# Changing a nanobody against acylphosphatase, mutant by mutant

The target is a bacterial acylphosphatase: MVVHLIISGRVQGVGYRQWLRRQAEARGVSGWVRNRLDETVEAVLAGEAAAVEAVAVAAMNGPLGAKVDRIDRRPAEAGAWNEGAQQQGFEIRPTV

The starting nanobody, numbered sequentially rather than by an antibody scheme: EVQLVESGGGLVQAGGSLRLSCVASGIIVRNNALAWYRQPPGNERDWVATINKKAIMIADSVKGRFTVSRDNAKNTLYLQMNSLEPEDTATYYCWDYDSDIWGQGTLVTVSS

A model of the two together, with the target as the first chain:
Amino acid sequence: MVVHLIISGRVQGVGYRQWLRRQAEARGVSGWVRNRLDETVEAVLAGEAAAVEAVAVAAMNGPLGAKVDRIDRRPAEAGAWNEGAQQQGFEIRPTV
Amino acid sequence: EVQLVESGGGLVQAGGSLRLSCVASGIIVRNNALAWYRQPPGNERDWVATINKKAIMIADSVKGRFTVSRDNAKNTLYLQMNSLEPEDTATYYCWDYDSDIWGQGTLVTVSS
Repeated sequence: MVVHLIISGRVQGVGYRQWLRRQAEARGVSGWVRNRLDETVEAVLAGEAAAVEAVAVAAMNGPLGAKVDRIDRRPAEAGAWNEGAQQQGFEIRPTV
Repeated sequence: EVQLVESGGGLVQAGGSLRLSCVASGIIVRNNALAWYRQPPGNERDWVATINKKAIMIADSVKGRFTVSRDNAKNTLYLQMNSLEPEDTATYYCWDYDSDIWGQGTLVTVSS
């Protein structure tokens, strides 16, 4: 299962990306997270369906100091998001 | 015991609107993560939206057409569906994340 998230609210400058990486790692979810210049956070979550859902629900809460208003979610193509047998871990990518 | 009961499905013309309800008992809608799923005929269940205490997560494919809300006094979750298309034809389910309990579903049929 691979999902793409756009996370809106007070979500930059509050430790959100590092916190989300910890949530993903704790559940064996692969992918990445980054800030966007439009002040949103963008993430890709890849892994077992139940684990991906757990990280996505956690993302709705965010860390202390964050205020998530909305998450826009769509399925992601496995090849386009580095999903596959060789993809390992969860990374923080440069701001775009 | 957690129980979820959907209602409000029916037959509607393309371009029309429906509001689905999910009445909950055994949980408090305000405090729980609740989701809408749909199952098109002959297909797998697809996630539509999730709401929890803090935020709403919505499928990009229905963003702008579907709205999730709740009425805490009635312990009820809503799905407002506007600009319906035949592709929205499905059985719609309410789901509670913590208990993993599903409702029985309500059928929405969108005709052209």

All structures and binding effects here are computed predictions, untested by experiment.

## Asparagine 52 to isoleucine, methionine 57 to glutamate

Problem: In the binder's CDR2 loop, Asn52 touches target Met60 and hydrogen-bonds to Asn61, while Met57 rests against target Ala56, Met60, Ile71 and Arg73. What happens when both change?

Solution: The mutant scores far below the starting design, with no reliable pose. Losing a hydrogen bond and putting charge into a largely greasy patch could both contribute.

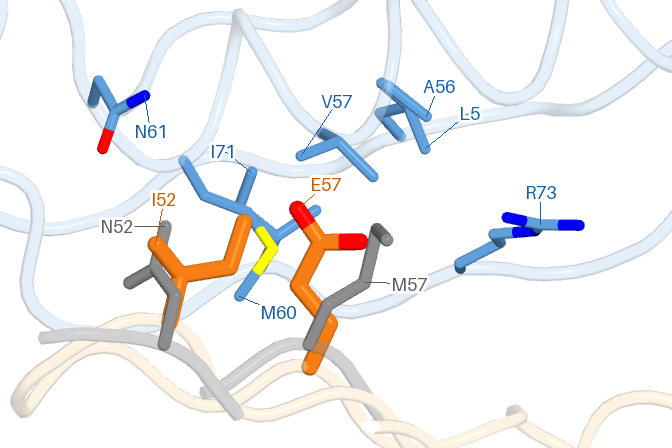
Isoleucine 52 and glutamate 57 overlaid on the earlier pose near target Met60, Asn61 and Ile71, with old side chains gray, new ones orange and target residues blue. The close-ups each come from a single predicted structure, whose polar contacts are dashed; only those that persist from model to model count as bonds in the text.

## Isoleucine 28 to threonine, isoleucine 56 to leucine

Problem: Binder Ile28, in CDR1, has no steady contact, while Ile56 bonds backbone to backbone with target Ile71. How do threonine and leucine compare?

Solution: This better predicted binder becomes the running best. Thr28 stays out of contact, and binder Lys63 stops touching target Arg70. Leu56 adds a backbone hydrogen bond to target Asp69, which may help by extending the pairing along that strand, though neither change is tested alone.

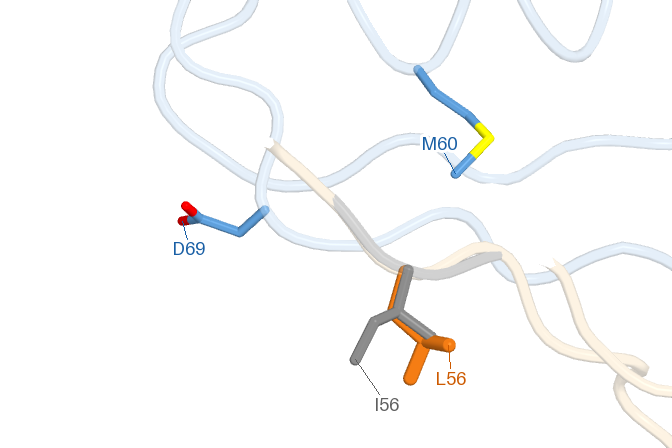
Isoleucine 56 to leucine, near target Met60 and Asp69.

## Leucine 56 to serine, tyrosine 97 to phenylalanine

Problem: Binder Leu56 pairs with target Asp69 and Ile71, and CDR3's Tyr97 leans on target Val57. What comes of shrinking one and removing the other's hydroxyl?

Solution: Predicted binding is far poorer. Phe97 touches target Glu53, Ala54 and Val57, but Ser56 loses the Asp69 bond. Serine may support the strand less well, although either change could be responsible.

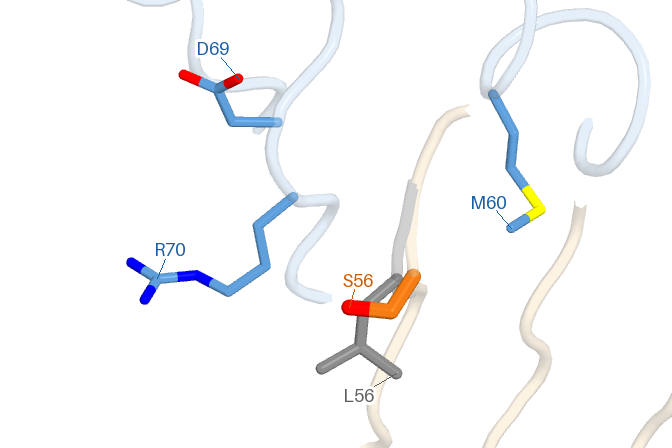
Leucine 56 to serine, near target Met60, Asp69 and Arg70.

## Methionine 57 to valine, tyrosine 97 to isoleucine

Problem: Binder Met57 bridges the target's helix and strand, while Tyr97 meets target Val57. How do shorter, branched side chains fare?

Solution: They score far below the running best, and the model cannot place the binder confidently. Both are hydrophobic, so lost reach or altered shape is the likelier cause.

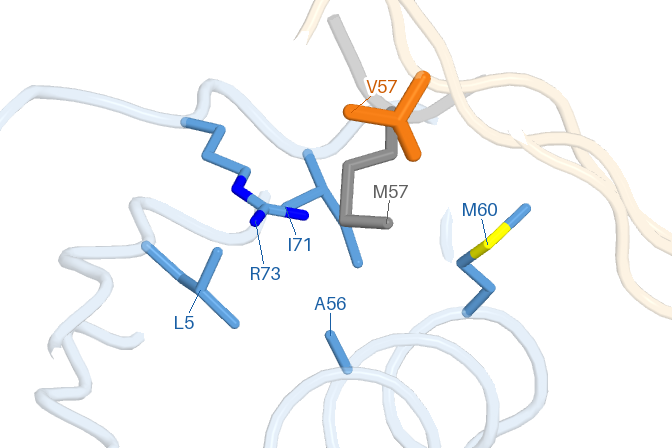
Methionine 57 to valine, near target Ala56, Met60, Ile71 and Arg73.

## Aspartate 98 to asparagine

Problem: Binder Asp98, in CDR3, has no lasting target contact. Does neutralizing it matter?

Solution: The mutant scores above the running best and replaces it. Asn98 makes no steady contact either, so contacts do not explain the gain. Weaker long-range repulsion from the target's acidic residues is one possibility.

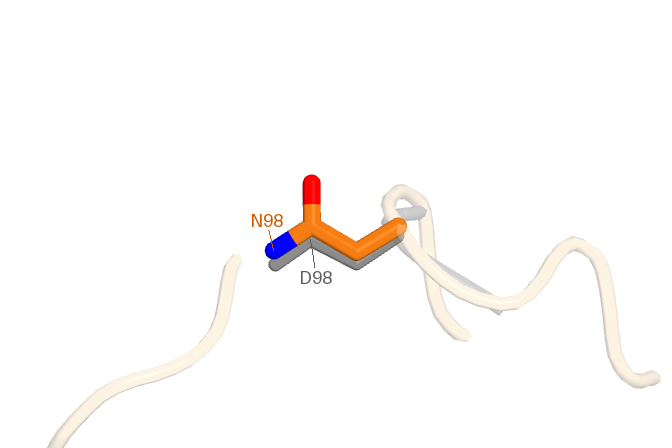
Aspartate 98 to asparagine, with no target residue nearby.

## Leucine 56 to valine

Problem: Binder Leu56 bonds to target Asp69 and Ile71 through its backbone. What does a shorter side chain do?

Solution: It gives a poorer predicted binder. Val56 loses the Asp69 bond, though binder Tyr97 gains a hydrogen bond to target Glu53. The side chain apparently influences how the backbone lies.

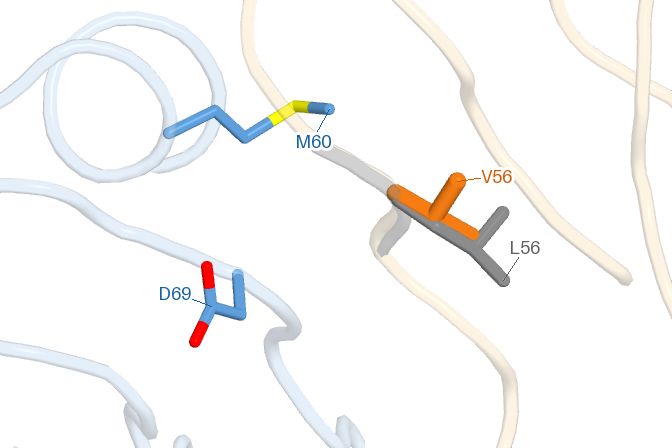
Leucine 56 to valine, near target Met60 and Asp69.

## Lysine 53 to arginine

Problem: Binder Lys53 sits in CDR2 without a steady target partner. Is arginine any different?

Solution: The two score about level, so lysine stays. Arg53 keeps the charge and also finds no partner, which probably explains the tie.

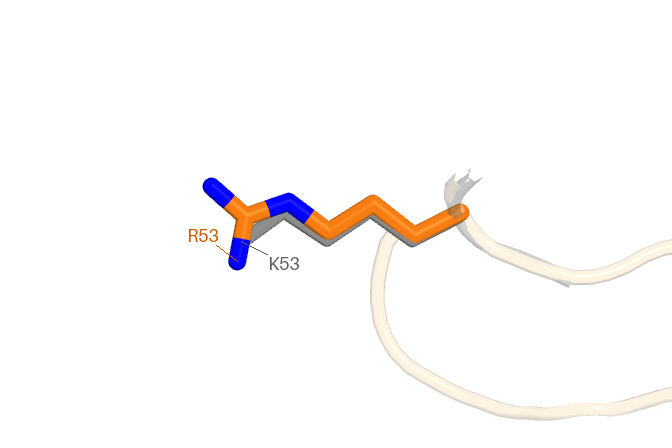
Lysine 53 to arginine, with no target residue nearby.

## Asparagine 31 to aspartate, leucine 56 to valine

Problem: Binder Asn31, in CDR1, lacks stable contacts, while Leu56 pairs with the target strand. How does an added acid combine with valine?

Solution: The pair scores below the running best. Asp31 gains no contact, and Val56 again loses the bond to target Asp69, so valine alone could account for the drop.

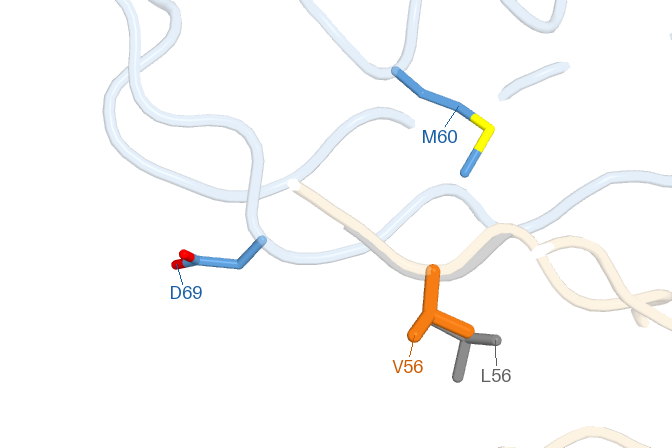
Leucine 56 to valine, beside target Met60 and Asp69.

## Asparagine 52 to arginine, methionine 57 to glutamate

Problem: Binder Asn52 and Met57 both touch target Met60. What if both become charged?

Solution: The result is a far poorer predicted binder with no dependable pose. Charges probably suit the surface around Met60 badly, though the two effects cannot be separated.

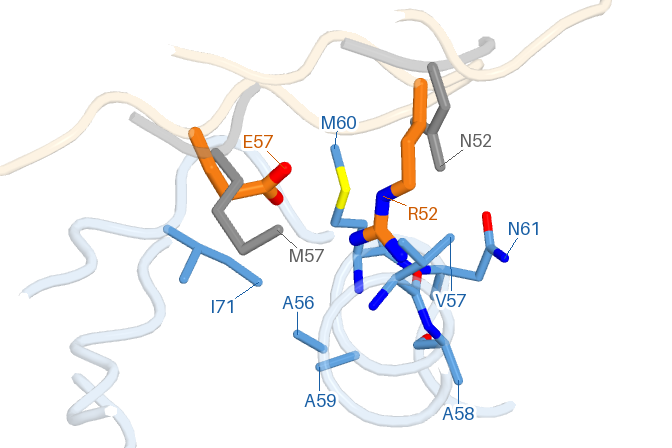
Arginine 52 and glutamate 57 overlaid on the earlier pose near target Met60, Asn61 and Ile71.

## Alanine 33 to valine, leucine 56 to valine

Problem: Binder Ala33, in CDR1, makes no steady contact, while Leu56 bonds to target Asp69 and Ile71. What do two valines bring?

Solution: The mutant roughly ties the running best and is not kept. Val33 reaches target Val57, while Val56 holds both backbone bonds and touches target Arg70. The extra packing may offset valine's cost at position 56.

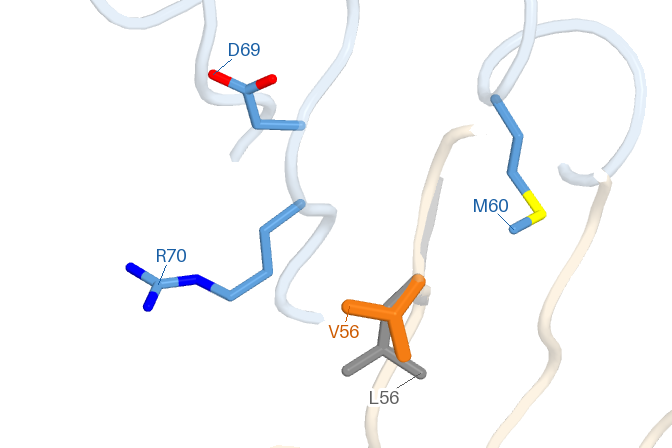
Leucine 56 to valine, near target Met60, Asp69 and Arg70.

## Threonine 50 to valine, leucine 56 to valine

Problem: In CDR2, Thr50 lies against target Met60 and Leu56 follows the target strand. How does this pair of valines fare?

Solution: It scores far below the running best, without a convincing pose. Val56 alone costs less, suggesting that Thr50's hydroxyl matters, perhaps by shaping the loop.

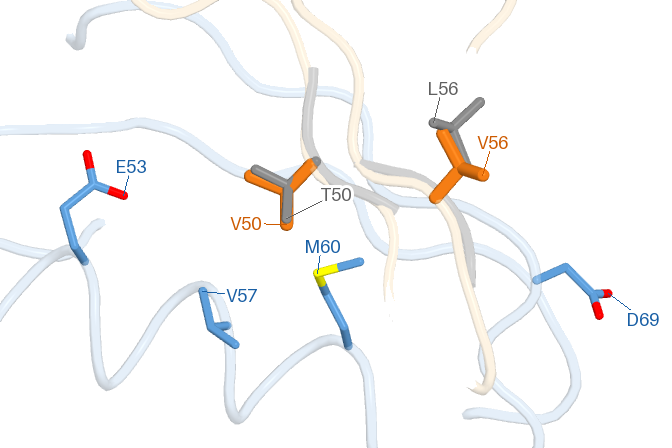
Threonine 50 and leucine 56 changed to valine, near target Val57, Met60 and Asp69.

## Asparagine 32 to serine

Problem: Binder Asn32, in CDR1, has no persistent contact. Does a smaller polar residue make a difference?

Solution: Predicted binding is essentially unchanged, and asparagine stays. Ser32 also remains out of contact, so the target probably senses little of the swap.

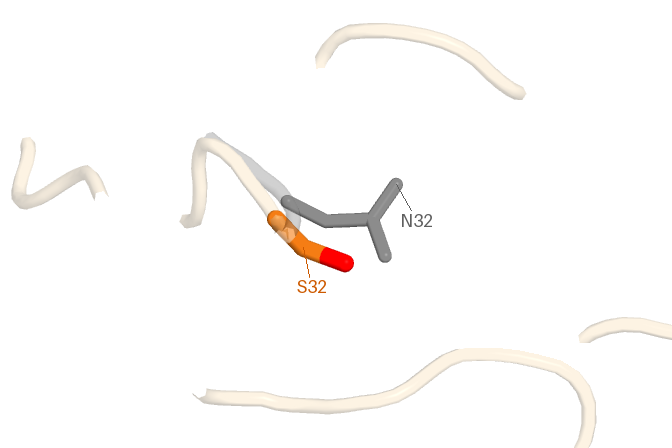
Asparagine 32 to serine, with no target residue nearby.

## Alanine 55 to phenylalanine

Problem: Binder Ala55, in CDR2, touches target Met60 and Val68. What does an aromatic ring do beside these hydrophobic neighbors?

Solution: It makes a far poorer predicted binder, and no trustworthy pose emerges. The space likely fits a methyl group but not a ring.

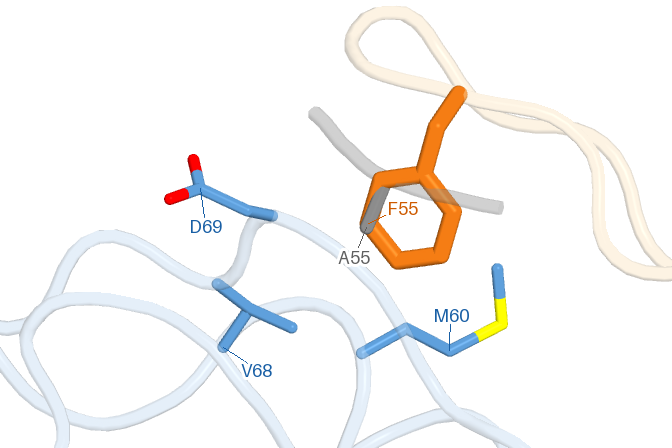
Alanine 55 to phenylalanine, near target Met60, Val68 and Asp69.

## Isoleucine 51 to valine, leucine 56 to glutamate

Problem: Binder Ile51 only grazes target Met60, and Leu56 pairs with target Asp69 and Ile71. What follows from trimming one and charging the other?

Solution: The mutant lands far below the running best. Val51 still brushes Met60, while Glu56 loses the Asp69 bond. Repulsion between the two acids is plausible, though Val51 may contribute.

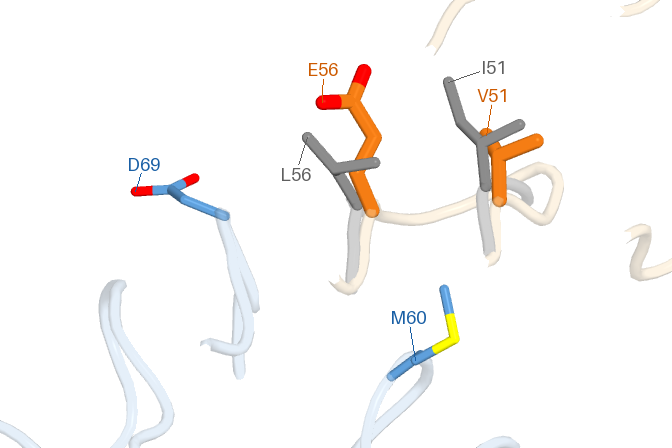
Isoleucine 51 to valine and leucine 56 to glutamate, near target Met60 and Asp69.

## Asparagine 52 to serine, isoleucine 58 to leucine

Problem: Binder Asn52 hydrogen-bonds to target Asn61, and Ile58's backbone pairs with target Ile71 and Arg73. How do chemically similar replacements perform?

Solution: Predicted binding is far poorer, and the pose is uncertain. Serine may fall short of Asn61, or leucine may disturb the strand pairing.

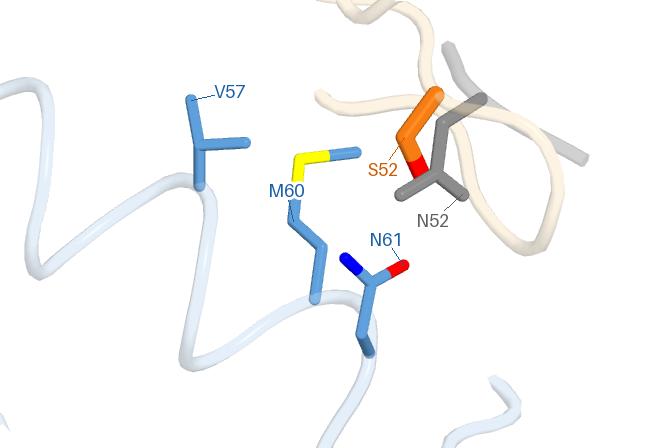
Asparagine 52 to serine, near target Val57, Met60 and Asn61.

## Arginine 30 to glutamate, aspartate 100 to lysine

Problem: Neither Arg30 in CDR1 nor Asp100 in CDR3 steadily touches the target. What does reversing both charges do?

Solution: It yields a better predicted binder and a new running best. Neither new residue makes steady contact, but binder Tyr97 gains a hydrogen bond to target Glu53. The benefit may be indirect, through loop position or electrostatics.

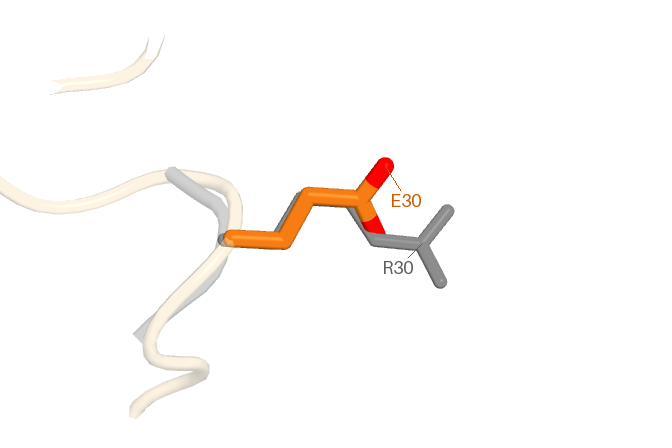
Arginine 30 to glutamate, with no target residue nearby.

## Leucine 56 to isoleucine, asparagine 98 to aspartate

Problem: Binder Leu56 bonds to target Asp69 and Ile71, while Asn98 has no steady partner. What if both revert to their starting residues?

Solution: The mutant scores about the same, and the running best stands. Asp98 remains out of contact, and target Asp69 loses both its bond to binder position 56 and its contact with Ala55. The contacts do not explain the tie.

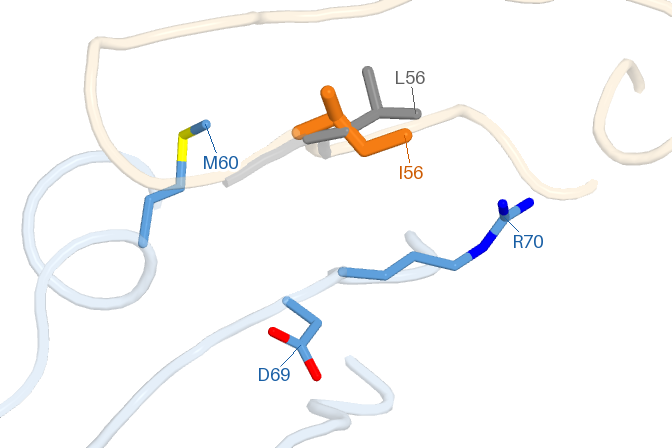
Leucine 56 to isoleucine, near target Met60, Asp69 and Arg70.

## Asparagine 52 to methionine, tyrosine 97 to alanine

Problem: Binder Asn52 meets target Met60 and Asn61, while Tyr97 meets target Glu53 and Val57. How do nonpolar replacements compare?

Solution: They score far below the running best, with no settled pose. Losing two side-chain hydrogen bonds and the ring probably loosens the hold on the target helix.

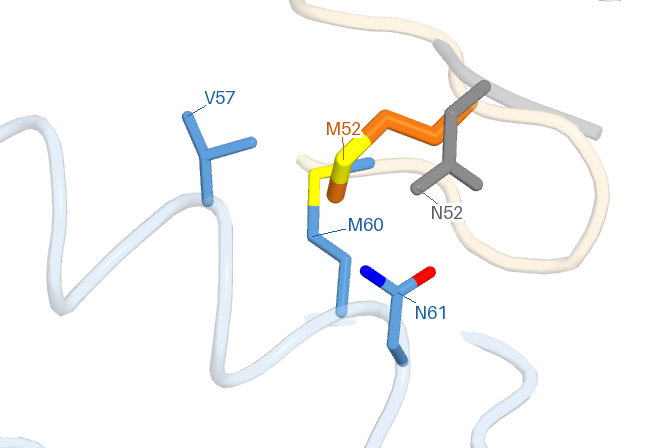
Asparagine 52 to methionine, overlaid on the earlier pose near target Val57, Met60 and Asn61.

## What this target wants from a binder

The overall best carries Thr28, Glu30, Leu56, Asn98 and Lys100, and is a far better predicted binder than the start: EVQLVESGGGLVQAGGSLRLSCVASGITVENNALAWYRQPPGNERDWVATINKKALMIADSVKGRFTVSRDNAKNTLYLQMNSLEPEDTATYYCWDYNSKIWGQGTLVTVSS

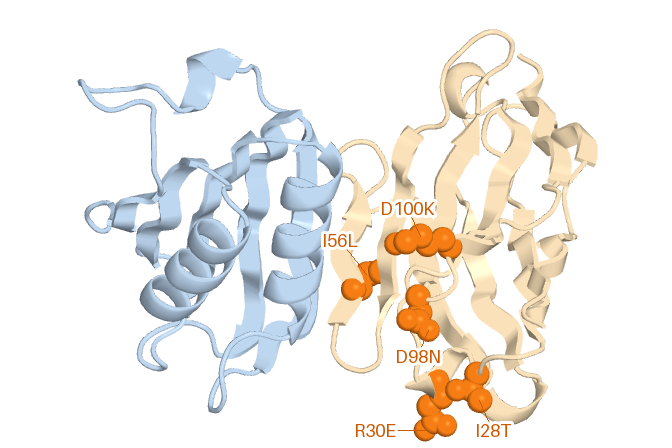
The final complex, with the target pale blue, the binder pale orange and changed side chains as orange spheres.

The predictions favor a binder that pairs the backbone of Leu56, Ile58 and Asp60 with target Asp69, Ile71 and Arg73. From the framework, Trp47 rests on target Arg73 and Lys63 forms a salt bridge with target Asp72. Leucine is the most dependable choice at binder position 56, though isoleucine and valine keep pace in some combinations.

Around target Met60, the models prefer the binder's long, hydrophobic Met57, small Ala55 and polar Thr50 and Asn52, the last bonding to target Asn61. Binder Tyr97 offers a ring to target Val57 and a hydrogen bond to Glu53.

They disfavor bulk at binder position 55, along with mutants that put serine or glutamate at 56 or replace Thr50, Asn52, Met57, Ile58 or Tyr97, although that evidence comes from paired changes. Predicted gains come with this core preserved, some from charge changes outside the direct contacts.